# Substitutions in a minibinder against an S4 domain protein

The target is an RNA-binding S4 domain-containing protein from an Opitutae bacterium.

Target sequence: MSLDKVRVDRWLWSVRAYKTRSLATDACKRNWVSVNGNPVKPSREIKCGDLVLFKLGPLKKEVKVVQLLEKRVSAKLVEDYMVDLTPKAAYEEAEKERRILPSVPFGQRLSKGKPSKKERREIEEFFYNHEE

Starting binder sequence: SSDEEDDEYGLMAYMWFFDWVEERRRRRGLTPEELEEVERLRRILQAWYEYVMARADDDDDDDDDDQ

A model of the two together, with the target as the first chain:
Amino acid sequence: MSLDKVRVDRWLWSVRAYKTRSLATDACKRNWVSVNGNPVKPSREIKCGDLVLFKLGPLKKEVKVVQLLEKRVSAKLVEDYMVDLTPKAAYEEAEKERRILPSVPFGQRLSKGKPSKKERREIEEFFYNHEE
Amino acid sequence: SSDEEDDEYGLMAYMWFFDWVEERRRRRGLTPEELEEVERLRRILQAWYEYVMARADDDDDDDDDDQ
Repeated sequence: MSLDKVRVDRWLWSVRAYKTRSLATDACKRNWVSVNGNPVKPSREIKCGDLVLFKLGPLKKEVKVVQLLEKRVSAKLVEDYMVDLTPKAAYEEAEKERRILPSVPFGQRLSKGKPSKKERREIEEFFYNHEE
Repeated sequence: SSDEEDDEYGLMAYMWFFDWVEERRRRRGLTPEELEEVERLRRILQAWYEYVMARADDDDDDDDDDQ
């Protein structure tokens, strides 16, 4: 009953690298995921010993596949399936890029965290204006 | 769109945003005007990302013991 192969997008979701299956698939399509040094399609099958690099916003993570998995596990079990090889410098660089958010008015962003309609439009206009 | 589609857009927008910033900074850096826009959007996208990441998905409460 052991797995021989699993899709990289399914595995990434299973070890909680990405929160949703769709995000894991889309990350591969955008070349944010590499296996053994090469960007891969979401359907790429991986095996134990493979080196998987993936982006989480400003953080570029690097993990070694220890065990194959096709079902999402609790956070405390993730270490049974992968080894985090990410350089400490990558964590430090990502923290600098994120910056600590300034305080927001109580009851607005903290209670929901979703952007307002105006803020959503600002995000969409940013990507539209900077496509080329 | 559904709440799941909005959540996924927020996660993707966060990833796209930082990818864009990294590329622009690598090529030529940010102008002062771009920096102001980037700082505002970073706050919005970071809060949205954290909101979505804090919500439990359907699998977050699974026990891993299937003995």

All structures and binding effects described here are computed predictions, not experimental findings.

## 1. L11N

Binder L11, in helix 1, rests against target K19 and L23. How does L11N compare with the template, the best design so far?

Prediction: It underperforms in silico and is dropped. Asparagine keeps L23 but loses K19, and binder W48 loses its backbone hydrogen bond with target G113. A polar amide probably suits these hydrocarbon surfaces poorly.

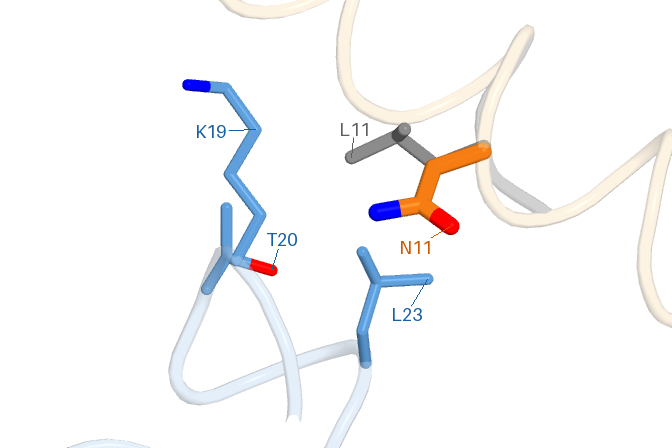
L11N near target K19 and L23, with the old side chain gray, the new one orange and target residues blue. The close-ups each come from a single predicted structure, whose polar contacts are dashed; only those that persist from model to model count as bonds in the text.

## 2. E39Q

In helix 2, binder E39 forms a salt bridge with target R99. What does E39Q do?

Prediction: The modelled interaction holds level, and the template stays. Glutamine finds no lasting partner, suggesting that the bridge contributes little.

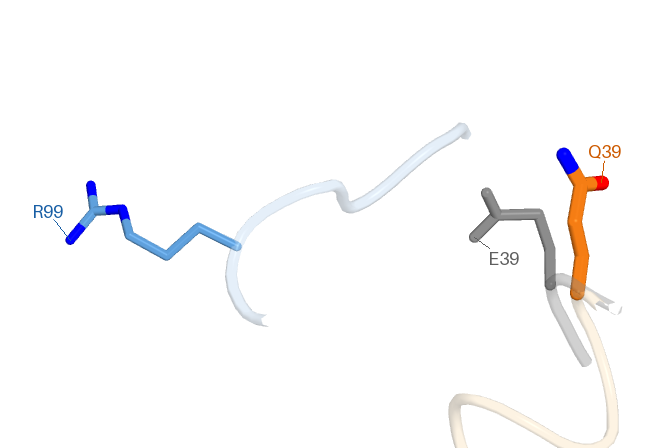
E39Q beside target R99.

## 3. M15Q

Binder M15, in helix 1, lies against target W32 and L56. What follows from M15Q?

Prediction: Performance in silico is similar, so methionine stays. Glutamine keeps both contacts and hydrogen-bonds to the backbone of target G57, perhaps offsetting the cost of its polarity.

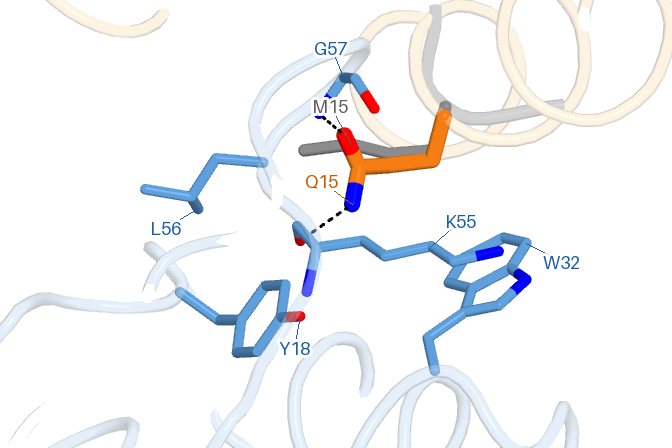
M15Q among target W32, L56 and G57.

## 4. Q46D

Binder Q46, in helix 2, touches target L101. How does Q46D fare?

Prediction: The modelled interaction gets weaker, and the substitution is discarded. Aspartate makes no steady target contact. Its short, charged side chain is probably a poor match for this nonpolar spot.

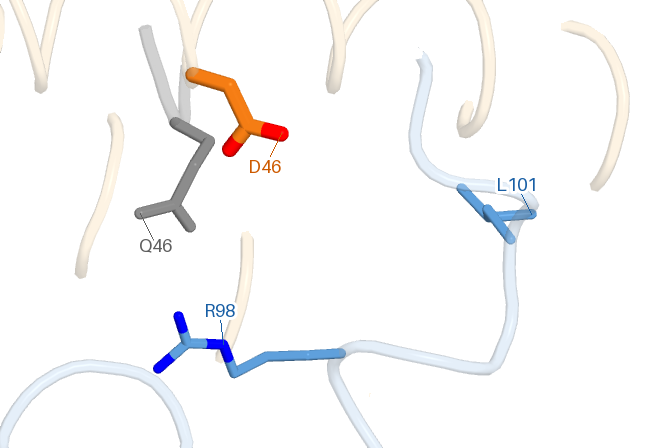
Q46D near target R98 and L101.

## 5. D60P

Binder D60, in the acidic tail, pairs with target R16. What happens with D60P?

Prediction: It matches the template in silico and is not adopted. Proline loses the salt bridge and settles against no target residue, so this pairing seems dispensable.

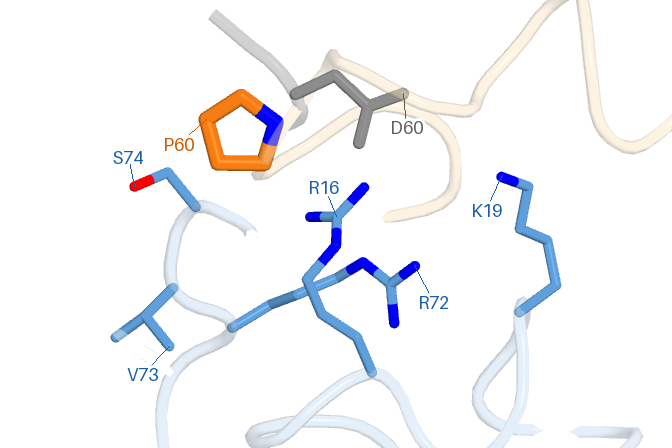
D60P near target R16 and R72.

## 6. Q46T

The template still has Q46 against target L101. What about Q46T?

Prediction: This design outperforms in silico and becomes the template. Threonine contacts target I100, while binder F18 gains target R98 and binder D19 hydrogen-bonds to target W32. Unlike aspartate, threonine is uncharged and carries a methyl group, which may suit the nonpolar surface.

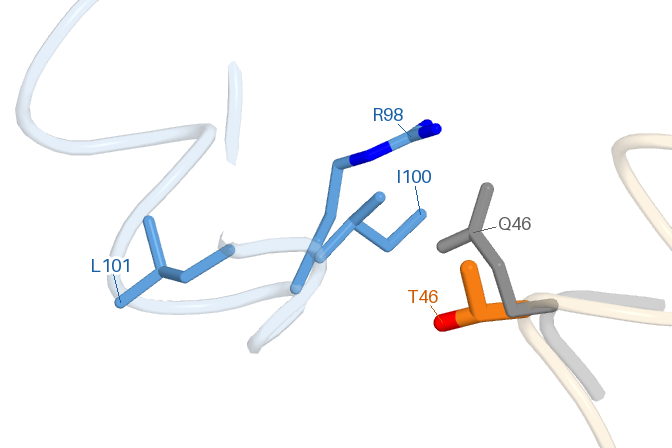
Q46T beside target R98, I100 and L101.

## 7. F18D

In helix 1, binder F18 nestles against target G57, P58, E97 and R98. What is the effect of F18D?

Prediction: The modelled interaction gets much weaker, so phenylalanine stays. Aspartate keeps G57 and forms a salt bridge with target K55, but loses P58, E97 and R98. The new charge pair apparently cannot replace the ring's broad coverage.

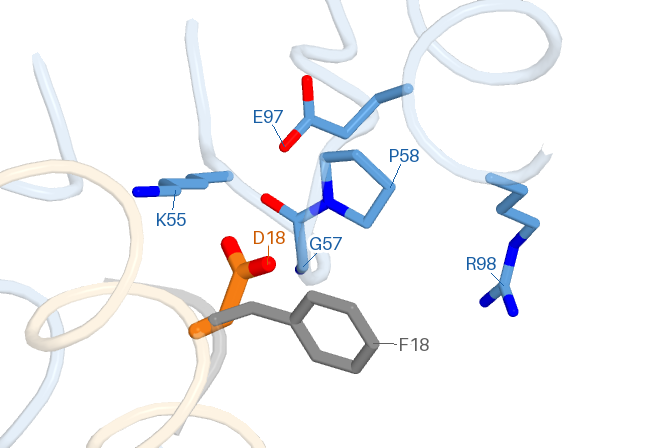
F18D among target K55, G57, P58, E97 and R98.

## 8. E37Q

Binder E37, in helix 2, leans on target F126. Does E37Q make a difference?

Prediction: Little changes in silico, and the template stands. Glutamine still touches F126, a contact that probably depends more on shape than on charge.

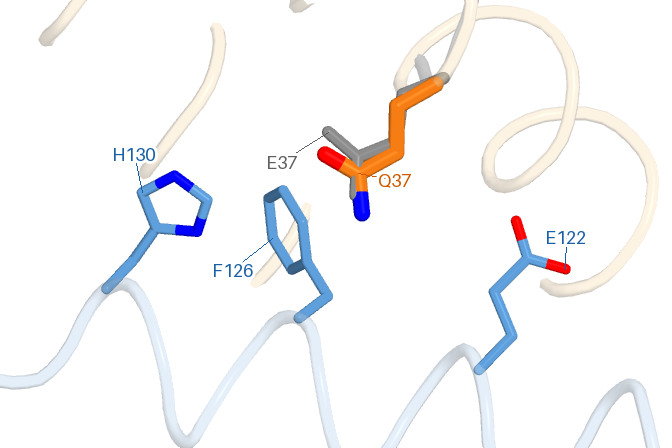
E37Q near target F126 and H130.

## 9. E50D

Binder E50, in helix 2, makes a salt bridge with target R98 in this template. How does the shorter E50D compare?

Prediction: The two perform alike in silico, so glutamate remains. Aspartate preserves the bridge, suggesting that either acid can reach the arginine.

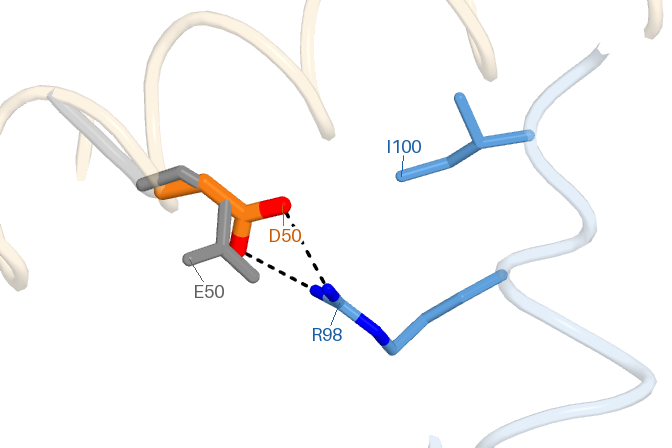
E50D near target R98 and I100.

## 10. E8L

In helix 1, binder E8 touches and hydrogen-bonds to target T20. What does E8L bring?

Prediction: The modelled interaction is about as strong, and the substitution is left behind. Leucine gives up T20 for target S22 and L23, perhaps an even trade of polar for nonpolar contact.

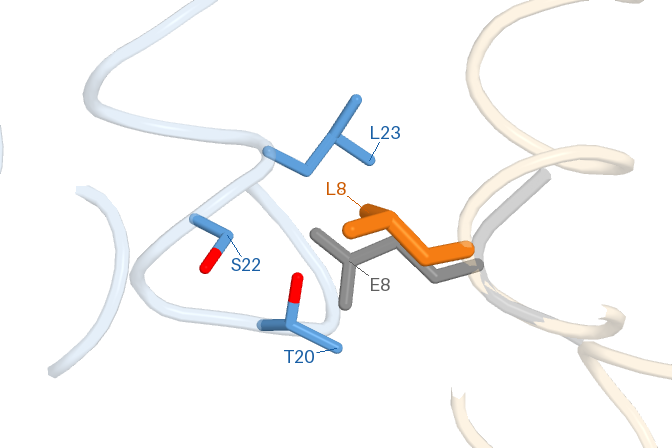
E8L beside target T20, S22 and L23.

## 11. W16R

Binder W16, in helix 1, sits against target R30, W32 and F127. How does W16R perform?

Prediction: The modelled interaction gets stronger, and this design, which also carries Q46T, becomes the template. Arginine keeps those contacts and adds a salt bridge with target E131, while binder M15 gains target Y18 and G57. The long side chain seems to preserve the fit, with the bridge likely outweighing repulsion from nearby R30.

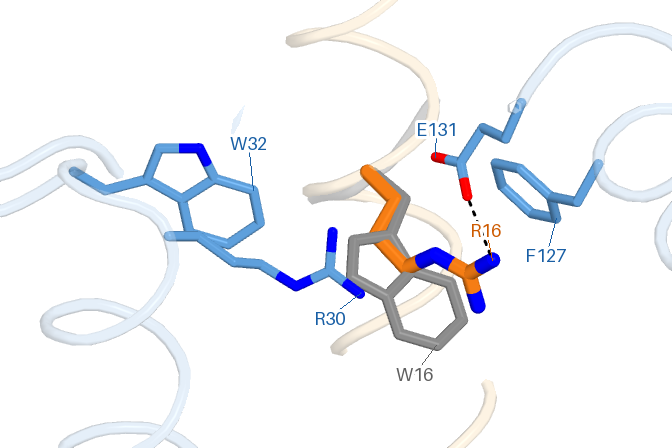
W16R among target R30, W32, F127 and E131.

## 12. E39D

Binder E39 still pairs with target R99. What comes of E39D?

Prediction: It ties with the template in silico and is set aside. Aspartate keeps the charge but holds no steady contact, probably lacking the reach. Again, losing the bridge appears to cost little.

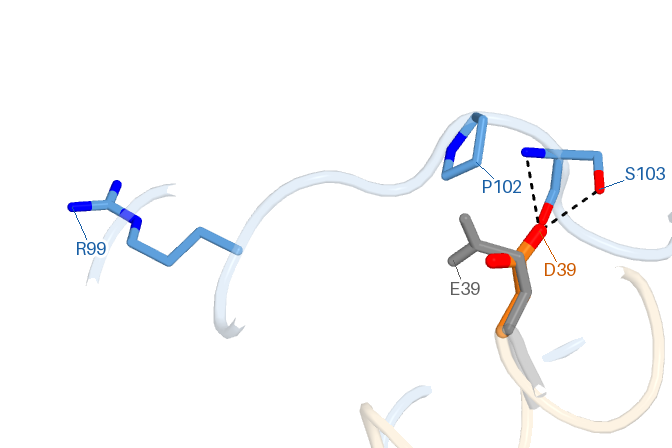
E39D near target R99.

## 13. E37Q

In the current template, binder E37 touches target F126 and also hydrogen-bonds to target H130. How does E37Q fare in this setting?

Prediction: The modelled interaction is essentially unchanged, so E37 stays. Glutamine retains F126 but loses the hydrogen bond, which therefore seems to matter little.

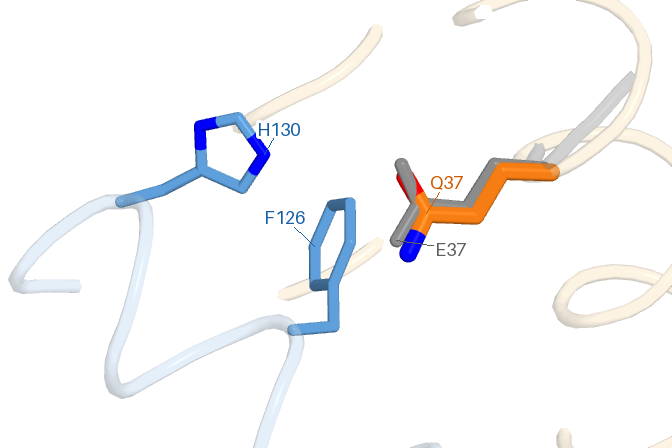
E37Q beside target F126 and H130.

## 14. E50D

Binder E50 now only grazes target R98 and I100. What does E50D do here?

Prediction: Performance in silico stays level, and the template is kept. Aspartate bridges to R98, and binder R42 pairs with target E97. These added contacts do not explain the flat result.

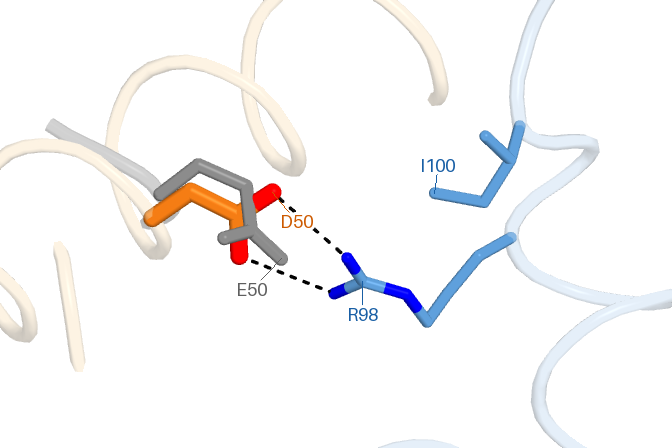
E50D beside target R98 and I100.

## 15. L11I

Binder L11 continues to rest on target K19 and L23. How does L11I compare?

Prediction: It is on a par with the template in silico, so leucine remains. Unlike asparagine, isoleucine holds both contacts, suggesting that nonpolar bulk matters more here than exact branching.

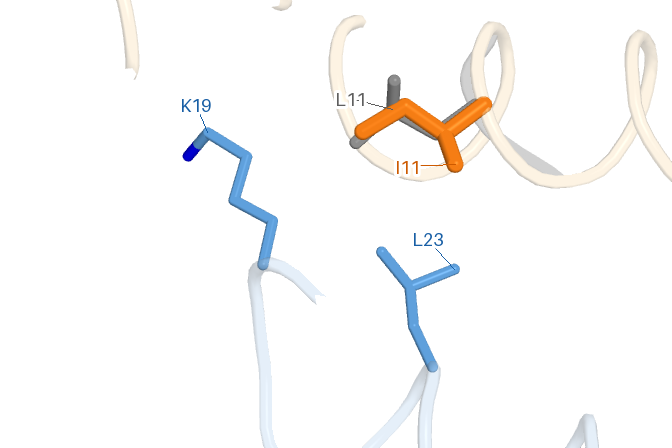
L11I against target K19 and L23.

## 16. E39I

Binder E39 retains its salt bridge with target R99. What happens with the nonpolar E39I?

Prediction: The modelled interaction hardly moves, and the template is unchanged. Like glutamine and aspartate, isoleucine makes no persistent target contact, so this position appears tolerant of varied chemistry.

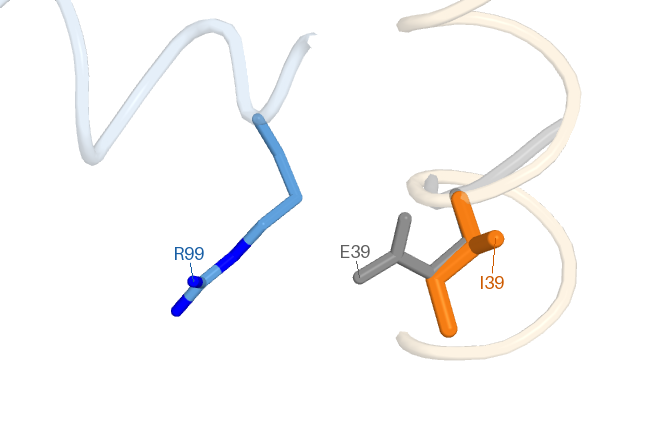
E39I near target R99.

## What this target wants from a binder

The best design carries Q46T and W16R. It outperforms the starting binder in silico, and its interface is predicted with confidence.

Final binder sequence: SSDEEDDEYGLMAYMRFFDWVEERRRRRGLTPEELEEVERLRRILTAWYEYVMARADDDDDDDDDDQ

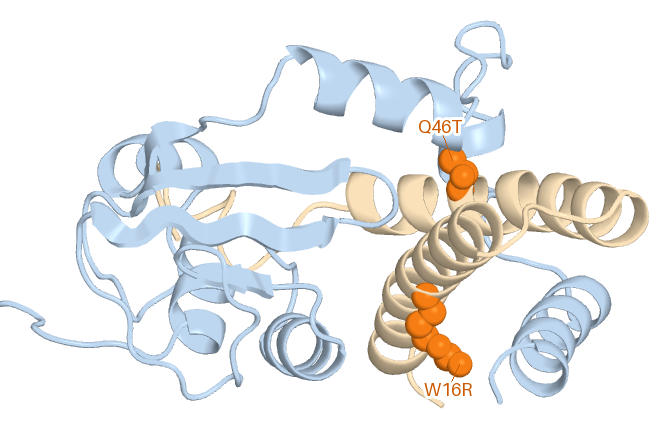
The final complex, with the target pale blue, the binder pale orange and the side chains that differ from the start as orange spheres.

On binder helix 1, the predictions favor keeping the aromatic ring at position 18, against target G57, P58, E97 and R98, and leucine or isoleucine at 11, against target K19 and L23. At 16 they favor arginine, which lies along target R30, W32 and F127 while reaching E131. On helix 2, they favor small, uncharged threonine at 46, beside target R98 and I100.

The modelled interface also includes binder F17, W20, L41, I44, L45 and W48, which cover the target helix bearing I123 and F126. These positions are untested, so their importance is inferred from contacts alone.

Binder positions 8, 15, 37, 39, 50 and 60 accept the substitutions tried with little predicted change. The models argue against asparagine at 11, aspartate at 46 and especially aspartate at 18. Although this target surface is rich in lysine and arginine, the predictions favor preserving close nonpolar contact over trading it for negative charge.